The target was the bacterial ribonuclease VapC: MSNYALLLGSEIGRFDMVLCDTNIFISAFNGREDTINQLNTIGLVNIVLSSITVMELYQGMGNKTELAQMRRKIKYYDVVQIDDRISKKAIEFIETYKLSHGLLIPDAIIGATAVVHQIPLYTYNVKDFDFLPSIVLHKSV

The starting design was a 64-residue minibinder: MMTEEEILLKAIQAVKAEMRDYIADGGSKSSPEYLALKKEVEELAKAFDEEVERNGKEMEYYFQ

In silico complex, binder last:
Amino acid sequence: MSNYALLLGSEIGRFDMVLCDTNIFISAFNGREDTINQLNTIGLVNIVLSSITVMELYQGMGNKTELAQMRRKIKYYDVVQIDDRISKKAIEFIETYKLSHGLLIPDAIIGATAVVHQIPLYTYNVKDFDFLPSIVLHKSV
Amino acid sequence: MMTEEEILLKAIQAVKAEMRDYIADGGSKSSPEYLALKKEVEELAKAFDEEVERNGKEMEYYFQ
Repeated sequence: MSNYALLLGSEIGRFDMVLCDTNIFISAFNGREDTINQLNTIGLVNIVLSSITVMELYQGMGNKTELAQMRRKIKYYDVVQIDDRISKKAIEFIETYKLSHGLLIPDAIIGATAVVHQIPLYTYNVKDFDFLPSIVLHKSV
Repeated sequence: MMTEEEILLKAIQAVKAEMRDYIADGGSKSSPEYLALKKEVEELAKAFDEEVERNGKEMEYYFQ
């Protein structure tokens, strides 16, 4: 069942910003209903994504038509750029956690974004992030 | 050319970017500075919700 409702009557103070990782968007794009419902609960104005997630979504497109469609799907979301602070934090995370936890570069950047800006991270892969110091993981309802 | 909804959304995103920068520079979420920005977002978000409601449900902004 489609849900066209924007987060009308949302409790804006209930969820400040929530950083959603790449797989959350892939699942929502593929029609996974619980993911779509959770994003509607968070609210469009509170959803943020990293530019690395934008890169991963675009990298997954196989032609210009798919790329244009993906661009339209994400044009309304708030994109957080990888700045100097995030880059340095991601380097520290890779140095510290690649060998012990297999931390990969996209996850290091997403985790660094969450930690630097103190934004809860919504992900299906909690174990890929829960070891990062100061990370806060968004709990689905 | 941007719709009124898009103008409001971009304004919200600009204030949220300011909030993120404040935190990354060592600011506190409990400070008067941060709370003022949060209140600004709340007012803009209310205006955004009202604008979307005025325009009905014909636009598909979410994944399906």

The site combined a hydrophobic surface around target Leu44, Val45 and Tyr76 with a more polar stretch bearing Asp78, Arg85, His117 and Gln118. The binder's first helix spanned both, its second helix lay by target Ile12 and Asp16, and its tail reached target Phe29 and Leu39.

All structures and binding changes described here were computed, not measured. Each step altered the best design so far, called the template.

## Step 1: Positions 20 and 48

Relative to the template, arginine 20 to tyrosine with phenylalanine 48 to tryptophan made a far poorer predicted binder. Tyr20 kept arginine's packing partners but replaced its salt bridge to target Asp78 with a hydrogen bond, while Trp48 added contact with target Leu7. The pose shifted, and either bulky ring could have been responsible.

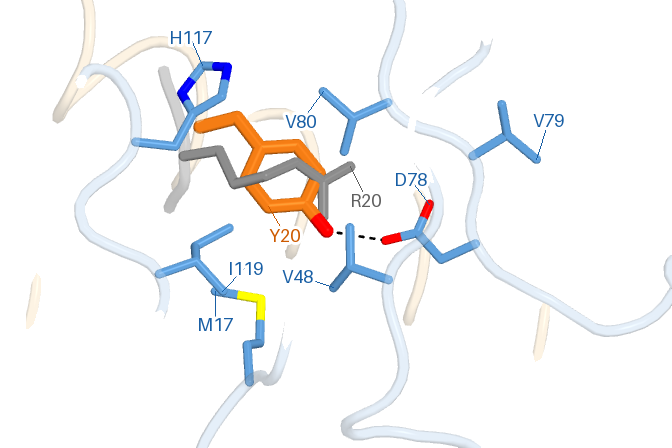
Arginine 20 (gray) to tyrosine (orange), with target residues including Met17, Asp78 and His117 in blue. In every panel, a dashed line is a polar contact in that particular model; the text follows the consensus of the predictions, so the two can differ.

## Step 2: Positions 25 and 60

With aspartate 25 to leucine and glutamate 60 to valine, the modelled binder appeared to bind about as tightly. Leu25 packed against target Arg85 in place of a salt bridge, and Val60 found target Ile36 and Asn40. New packing may have offset the lost charge pair. Neither substitution was kept.

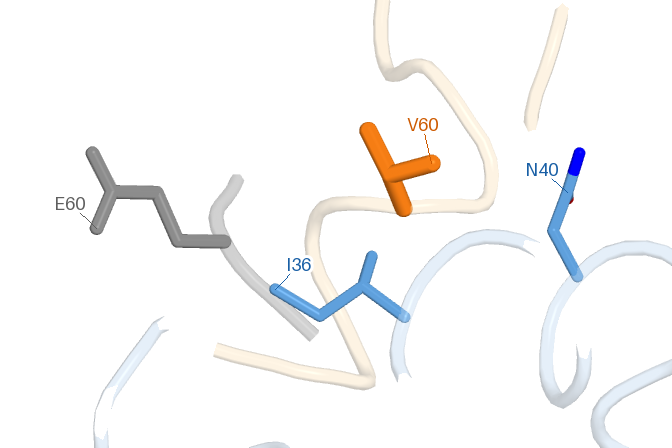
Glutamate 60 to valine beside target Ile36 and Asn40, with the old binder overlaid on the new pose.

## Step 3: Positions 23 and 61

Isoleucine 23 to glutamate with tyrosine 61 to threonine brought a large predicted loss in binding. Ile23 had rested on target His117 and Gln118, whereas glutamate made only a backbone hydrogen bond to the latter. Thr61 gave up a glancing contact with target Tyr76, and the pose moved. A carboxylate plausibly suited this packing site poorly, though it was not tested alone.

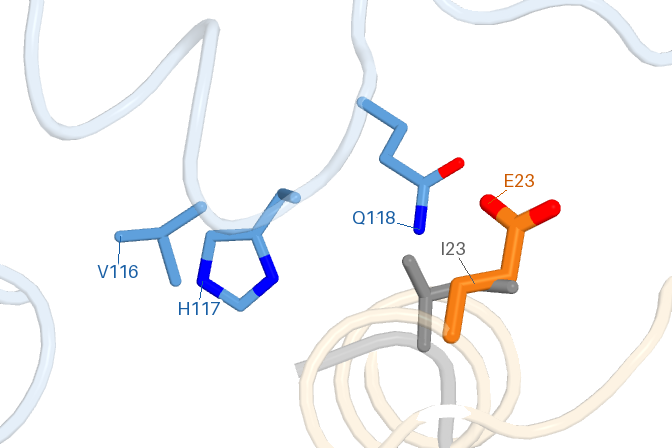
Isoleucine 23 to glutamate beside target Val116, His117 and Gln118.

## Step 4: Position 24

Given alanine 24 to aspartate, the model expected essentially unaltered binding. Packing on target Arg85 gave way to hydrogen bonds with Arg85 and His117, but the new charge lay near target Asp83, and binder Arg20 and Ile23 lost contacts as the pose shifted. These effects apparently cancelled, and the template stood.

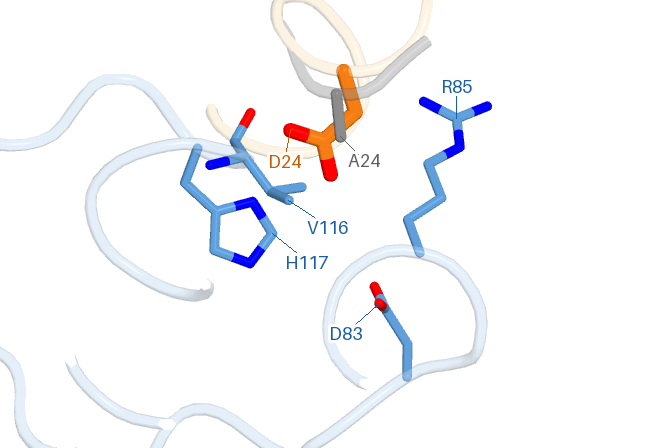
Alanine 24 to aspartate near target Asp83, Arg85 and His117.

## Step 5: Position 21

Aspartate 21 to glutamate left predicted binding on par with the template and was not adopted. The longer acid still paired with target Arg85 and still lay near the like charge of target Asp83.

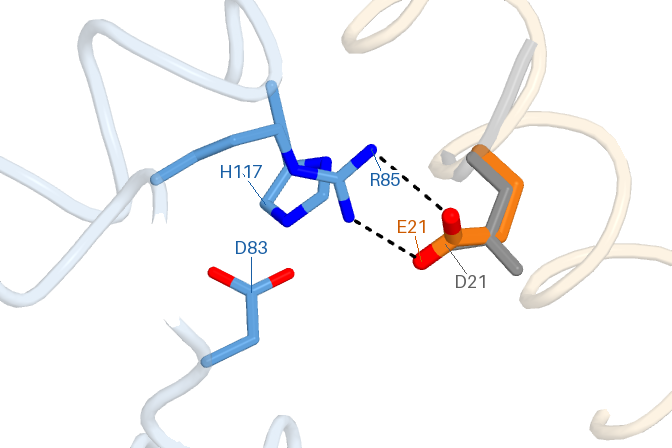
Aspartate 21 to glutamate near target Asp83, Arg85 and His117.

## Step 6: Position 20

Compared with the template, arginine 20 to histidine gave a poorer predicted binder. In a shifted pose, histidine picked up target Val48 but stopped packing on His117 and Ile119, and a hydrogen bond replaced the salt bridge to target Asp78. This isolated substitution suggested that the site favored arginine's long chain and flat, charged tip.

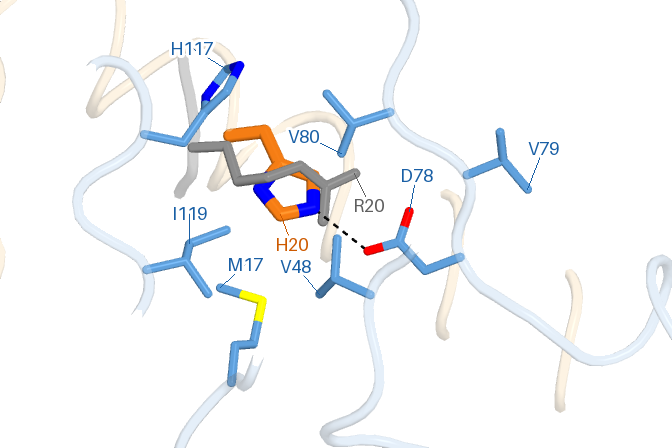
Arginine 20 to histidine among target Val48, Asp78, His117 and Ile119.

## Step 7: Positions 20 and 34

With arginine 20 to lysine and tyrosine 34 to tryptophan, the binder appeared far less tightly bound in the model. Lys20 preserved arginine's contacts, including the salt bridge, while Trp34 lost only faint contact with target Asp16 and Met17. The pose shifted, parting binder Lys38 from target Asp16 and binder Met19 from target Met17. The local contacts did not explain so large a loss.

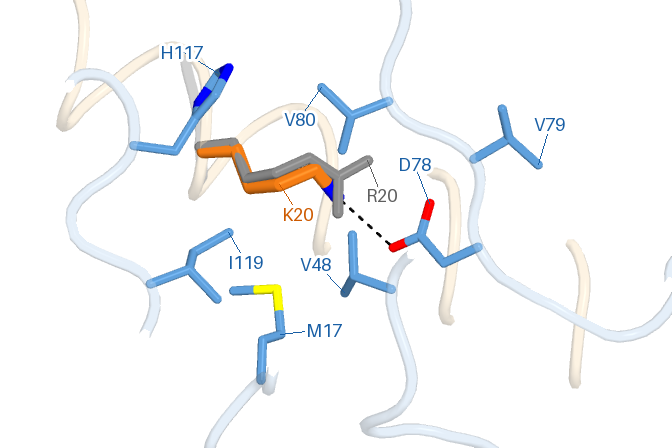
Arginine 20 to lysine among target Met17, Asp78, Val80 and His117.

## Step 8: Positions 16 and 29

For lysine 16 to valine with lysine 29 to alanine, the computed consequence was a loss of binding. Val16 packed on target Phe15 and Met17 but lacked lysine's hydrogen bonds to target Val45 and Asn46. Ala29 no longer held target Gln118, and the pose shifted. The costs of the two substitutions could not be separated here.

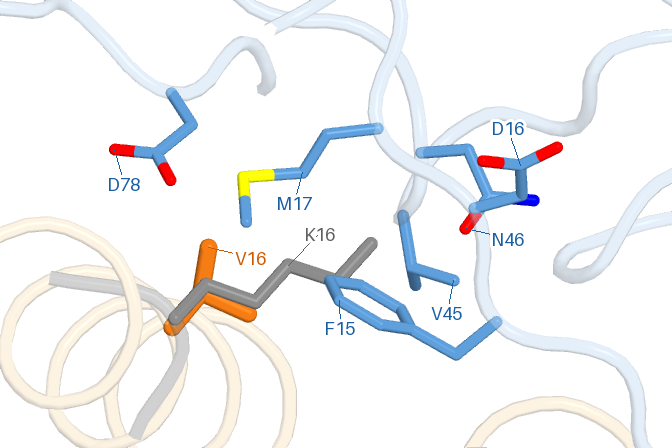
Lysine 16 to valine near target Phe15, Met17, Val45 and Asn46.

## Step 9: Position 9

Given leucine 9 to glutamate, the model expected greatly diminished binding. Leucine had lain against target Leu44 and Tyr76. Glutamate met target Lys75 instead, and the binder took a different pose. The likely cause was the cost of placing a charge against a hydrophobic surface.

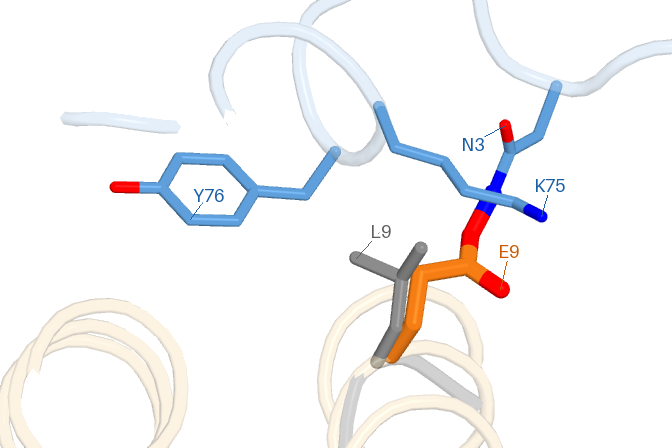
Leucine 9 to glutamate near target Lys75 and Tyr76, with the old binder overlaid on the new pose.

## Step 10: Positions 20 and 62

Arginine 20 to valine with tyrosine 62 to glycine was predicted to leave the binder far looser than the template. Valine fell short of target Asp78, Val80 and Ile119, and glycine had no ring to lay on target Leu6 and Leu44. The pose shifted, and both truncations may have contributed.

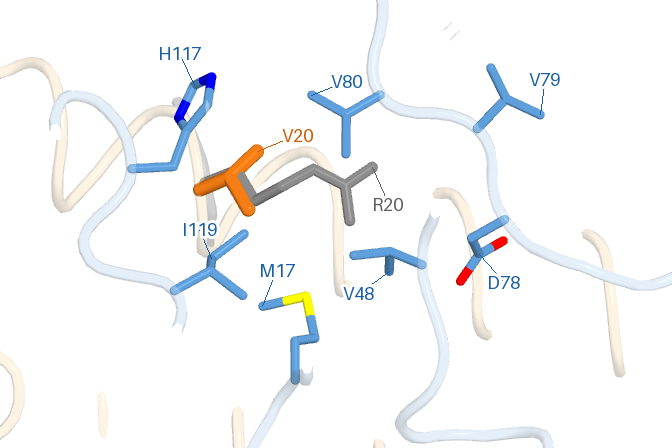
Arginine 20 to valine with target Met17, Asp78, Val80 and Ile119.

## Step 11: Positions 13 and 59

Relative to the template, glutamine 13 to tyrosine with methionine 59 to glutamine made a better predicted binder. Tyr13 retained the hydrogen bond to the backbone of target Tyr76 and extended its packing from target Asp78 to Tyr76 and Tyr77. As the pose adjusted, binder Lys16 paired with target Asp78 and binder Tyr61 met target Leu44. Position 59 had no stable contact before or after, so the added ring was the likelier, though unproven, cause. Both substitutions entered the template.

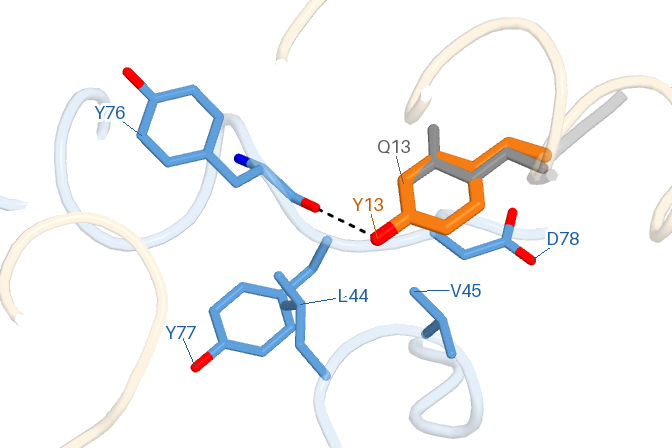
Glutamine 13 to tyrosine beside target Tyr76, Tyr77 and Asp78.

## Step 12: Positions 42 and 53

With glutamate 42 to methionine and glutamate 53 to valine, modelled binding appeared about as tight as the new template's. Where Glu42 had only grazed target Gly13, methionine packed on target Ile12 and Phe15, but Val53 lost contact with target Tyr4. The exchange seemed even, and neither was retained.

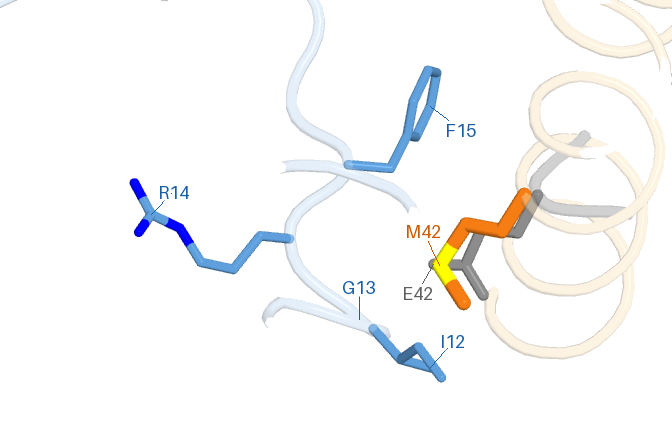
Glutamate 42 to methionine beside target Ile12, Gly13 and Phe15.

## Step 13: Position 52

Valine 52 to leucine made no appreciable difference to predicted binding and was set aside. Valine had merely brushed target Tyr4, and leucine found no lasting partner, consistent with a peripheral position.

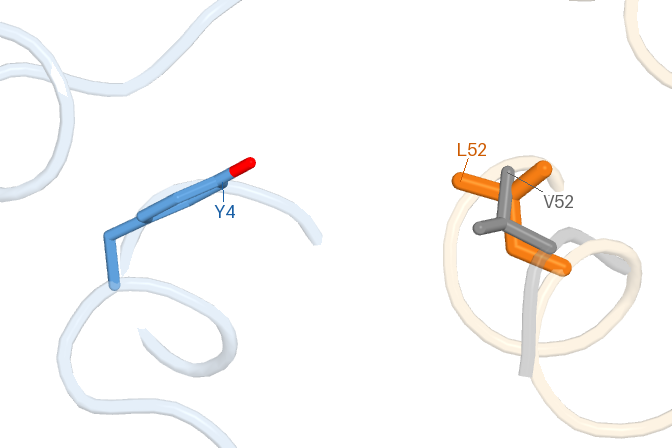
Valine 52 to leucine with target Tyr4.

## Step 14: Position 16

Given lysine 16 to alanine, the model expected improved binding. Lysine had packed on target Met17, hydrogen-bonded to the Val45 backbone and formed a salt bridge with Asp78; alanine simply touched target Phe15. Elsewhere, binder Glu6 gained a hydrogen bond to target Tyr76, binder Lys38 regained target Asp16, and binder Glu42 settled on target Gly13.

Lysine's polar bonds may not have repaid the cost of burying it, and a methyl group may have let the helices seat better. The earlier valine was bulkier, sat in another template and came with the loss of binder Lys29. Ala16 was carried forward.

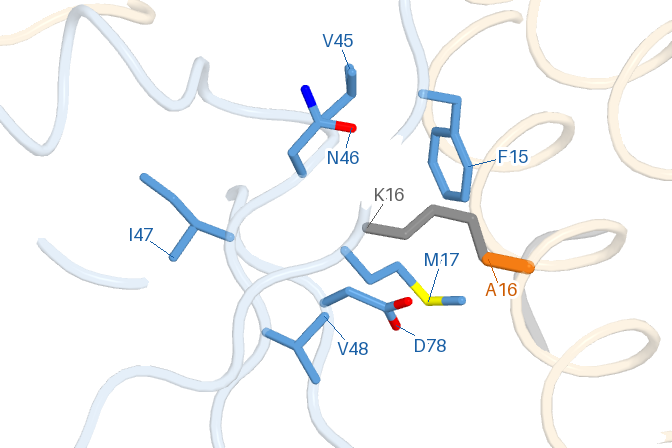
Lysine 16 to alanine among target Phe15, Met17, Val45 and Asp78.

## Step 15: Position 46

Lysine 46 to alanine left computed binding level with the template. Packing on target Ile12 dwindled to light contact with that residue and Gly13, suggesting that it had contributed little. The template kept its lysine.

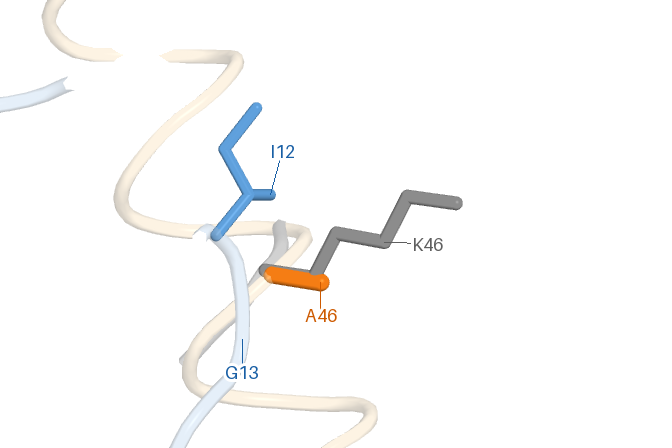
Lysine 46 to alanine near target Ile12 and Gly13.

## Step 16: Positions 41 and 61

Against the template, valine 41 to leucine with tyrosine 61 to aspartate gave a poorer predicted binder. Leu41 kept valine's contact with target Phe15, but Asp61 lost the ring's packing on target Leu44 and Tyr76. That loss was a plausible cause, although contacts along the second helix also changed, including a broken salt bridge from binder Lys38 to target Asp16.

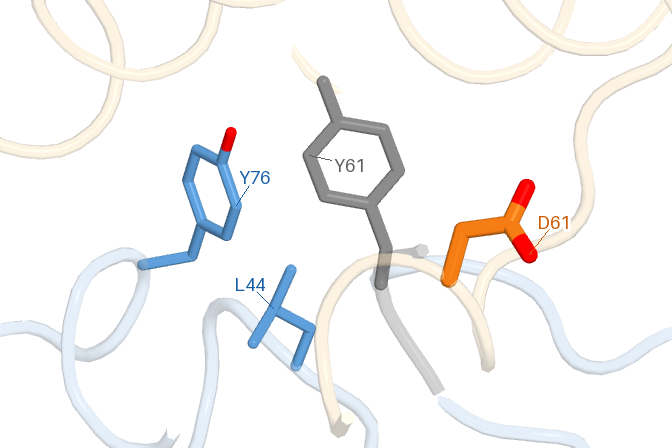
Tyrosine 61 to aspartate with target Leu44 and Tyr76.

## Step 17: Positions 12 and 63

With isoleucine 12 to methionine and phenylalanine 63 to histidine, the binder was predicted to bind less tightly. Met12 still rested on target Val45. His63 hydrogen-bonded to target Tyr77 but abandoned phenylalanine's contacts with target Ala28, Phe29, Ile36, Leu39 and Asn40. The polar ring probably suited that largely hydrophobic patch less well, though methionine could have shared the cost.

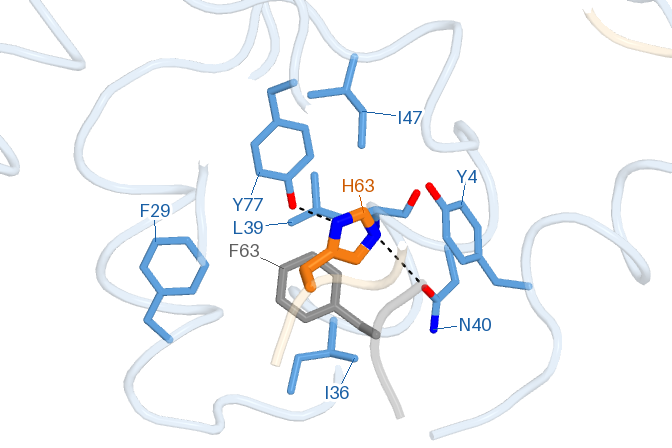
Phenylalanine 63 to histidine with target Phe29, Ile36, Leu39 and Tyr77.

## The resulting design

The best design, predicted to bind better than the start, carried glutamine 13 to tyrosine, lysine 16 to alanine and methionine 59 to glutamine: MMTEEEILLKAIYAVAAEMRDYIADGGSKSSPEYLALKKEVEELAKAFDEEVERNGKEQEYYFQ

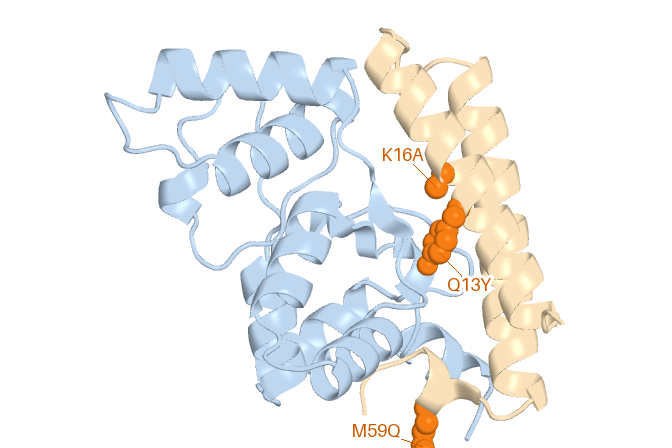
The final complex, with the target pale blue, the binder pale orange and side chains that differ from the start as orange spheres.

On the binder's first helix, the predictions favored hydrophobic leucine at 9 against target Leu44 and Tyr76, a small side chain at 16 beside target Phe15, and arginine at 20 reaching target Asp78, His117 and Ile119. Single substitutions supported each preference. Paired substitutions pointed less firmly to tyrosine at binder position 13, nonpolar packing at 23, and aromatic rings at 61 to 63, with phenylalanine in the patch around target Phe29.

The substitutions tried at binder positions 21, 24, 25, 42, 46, 52, 53 and 60 changed predicted binding little. The predictions argued against replacing Arg20, stripping rings from the tail, or putting acids where binder positions 9, 23 and 61 packed. Overall, they favored side chains that fitted the target's hydrophobic surfaces, while an extra hydrogen bond or salt bridge did not reliably help.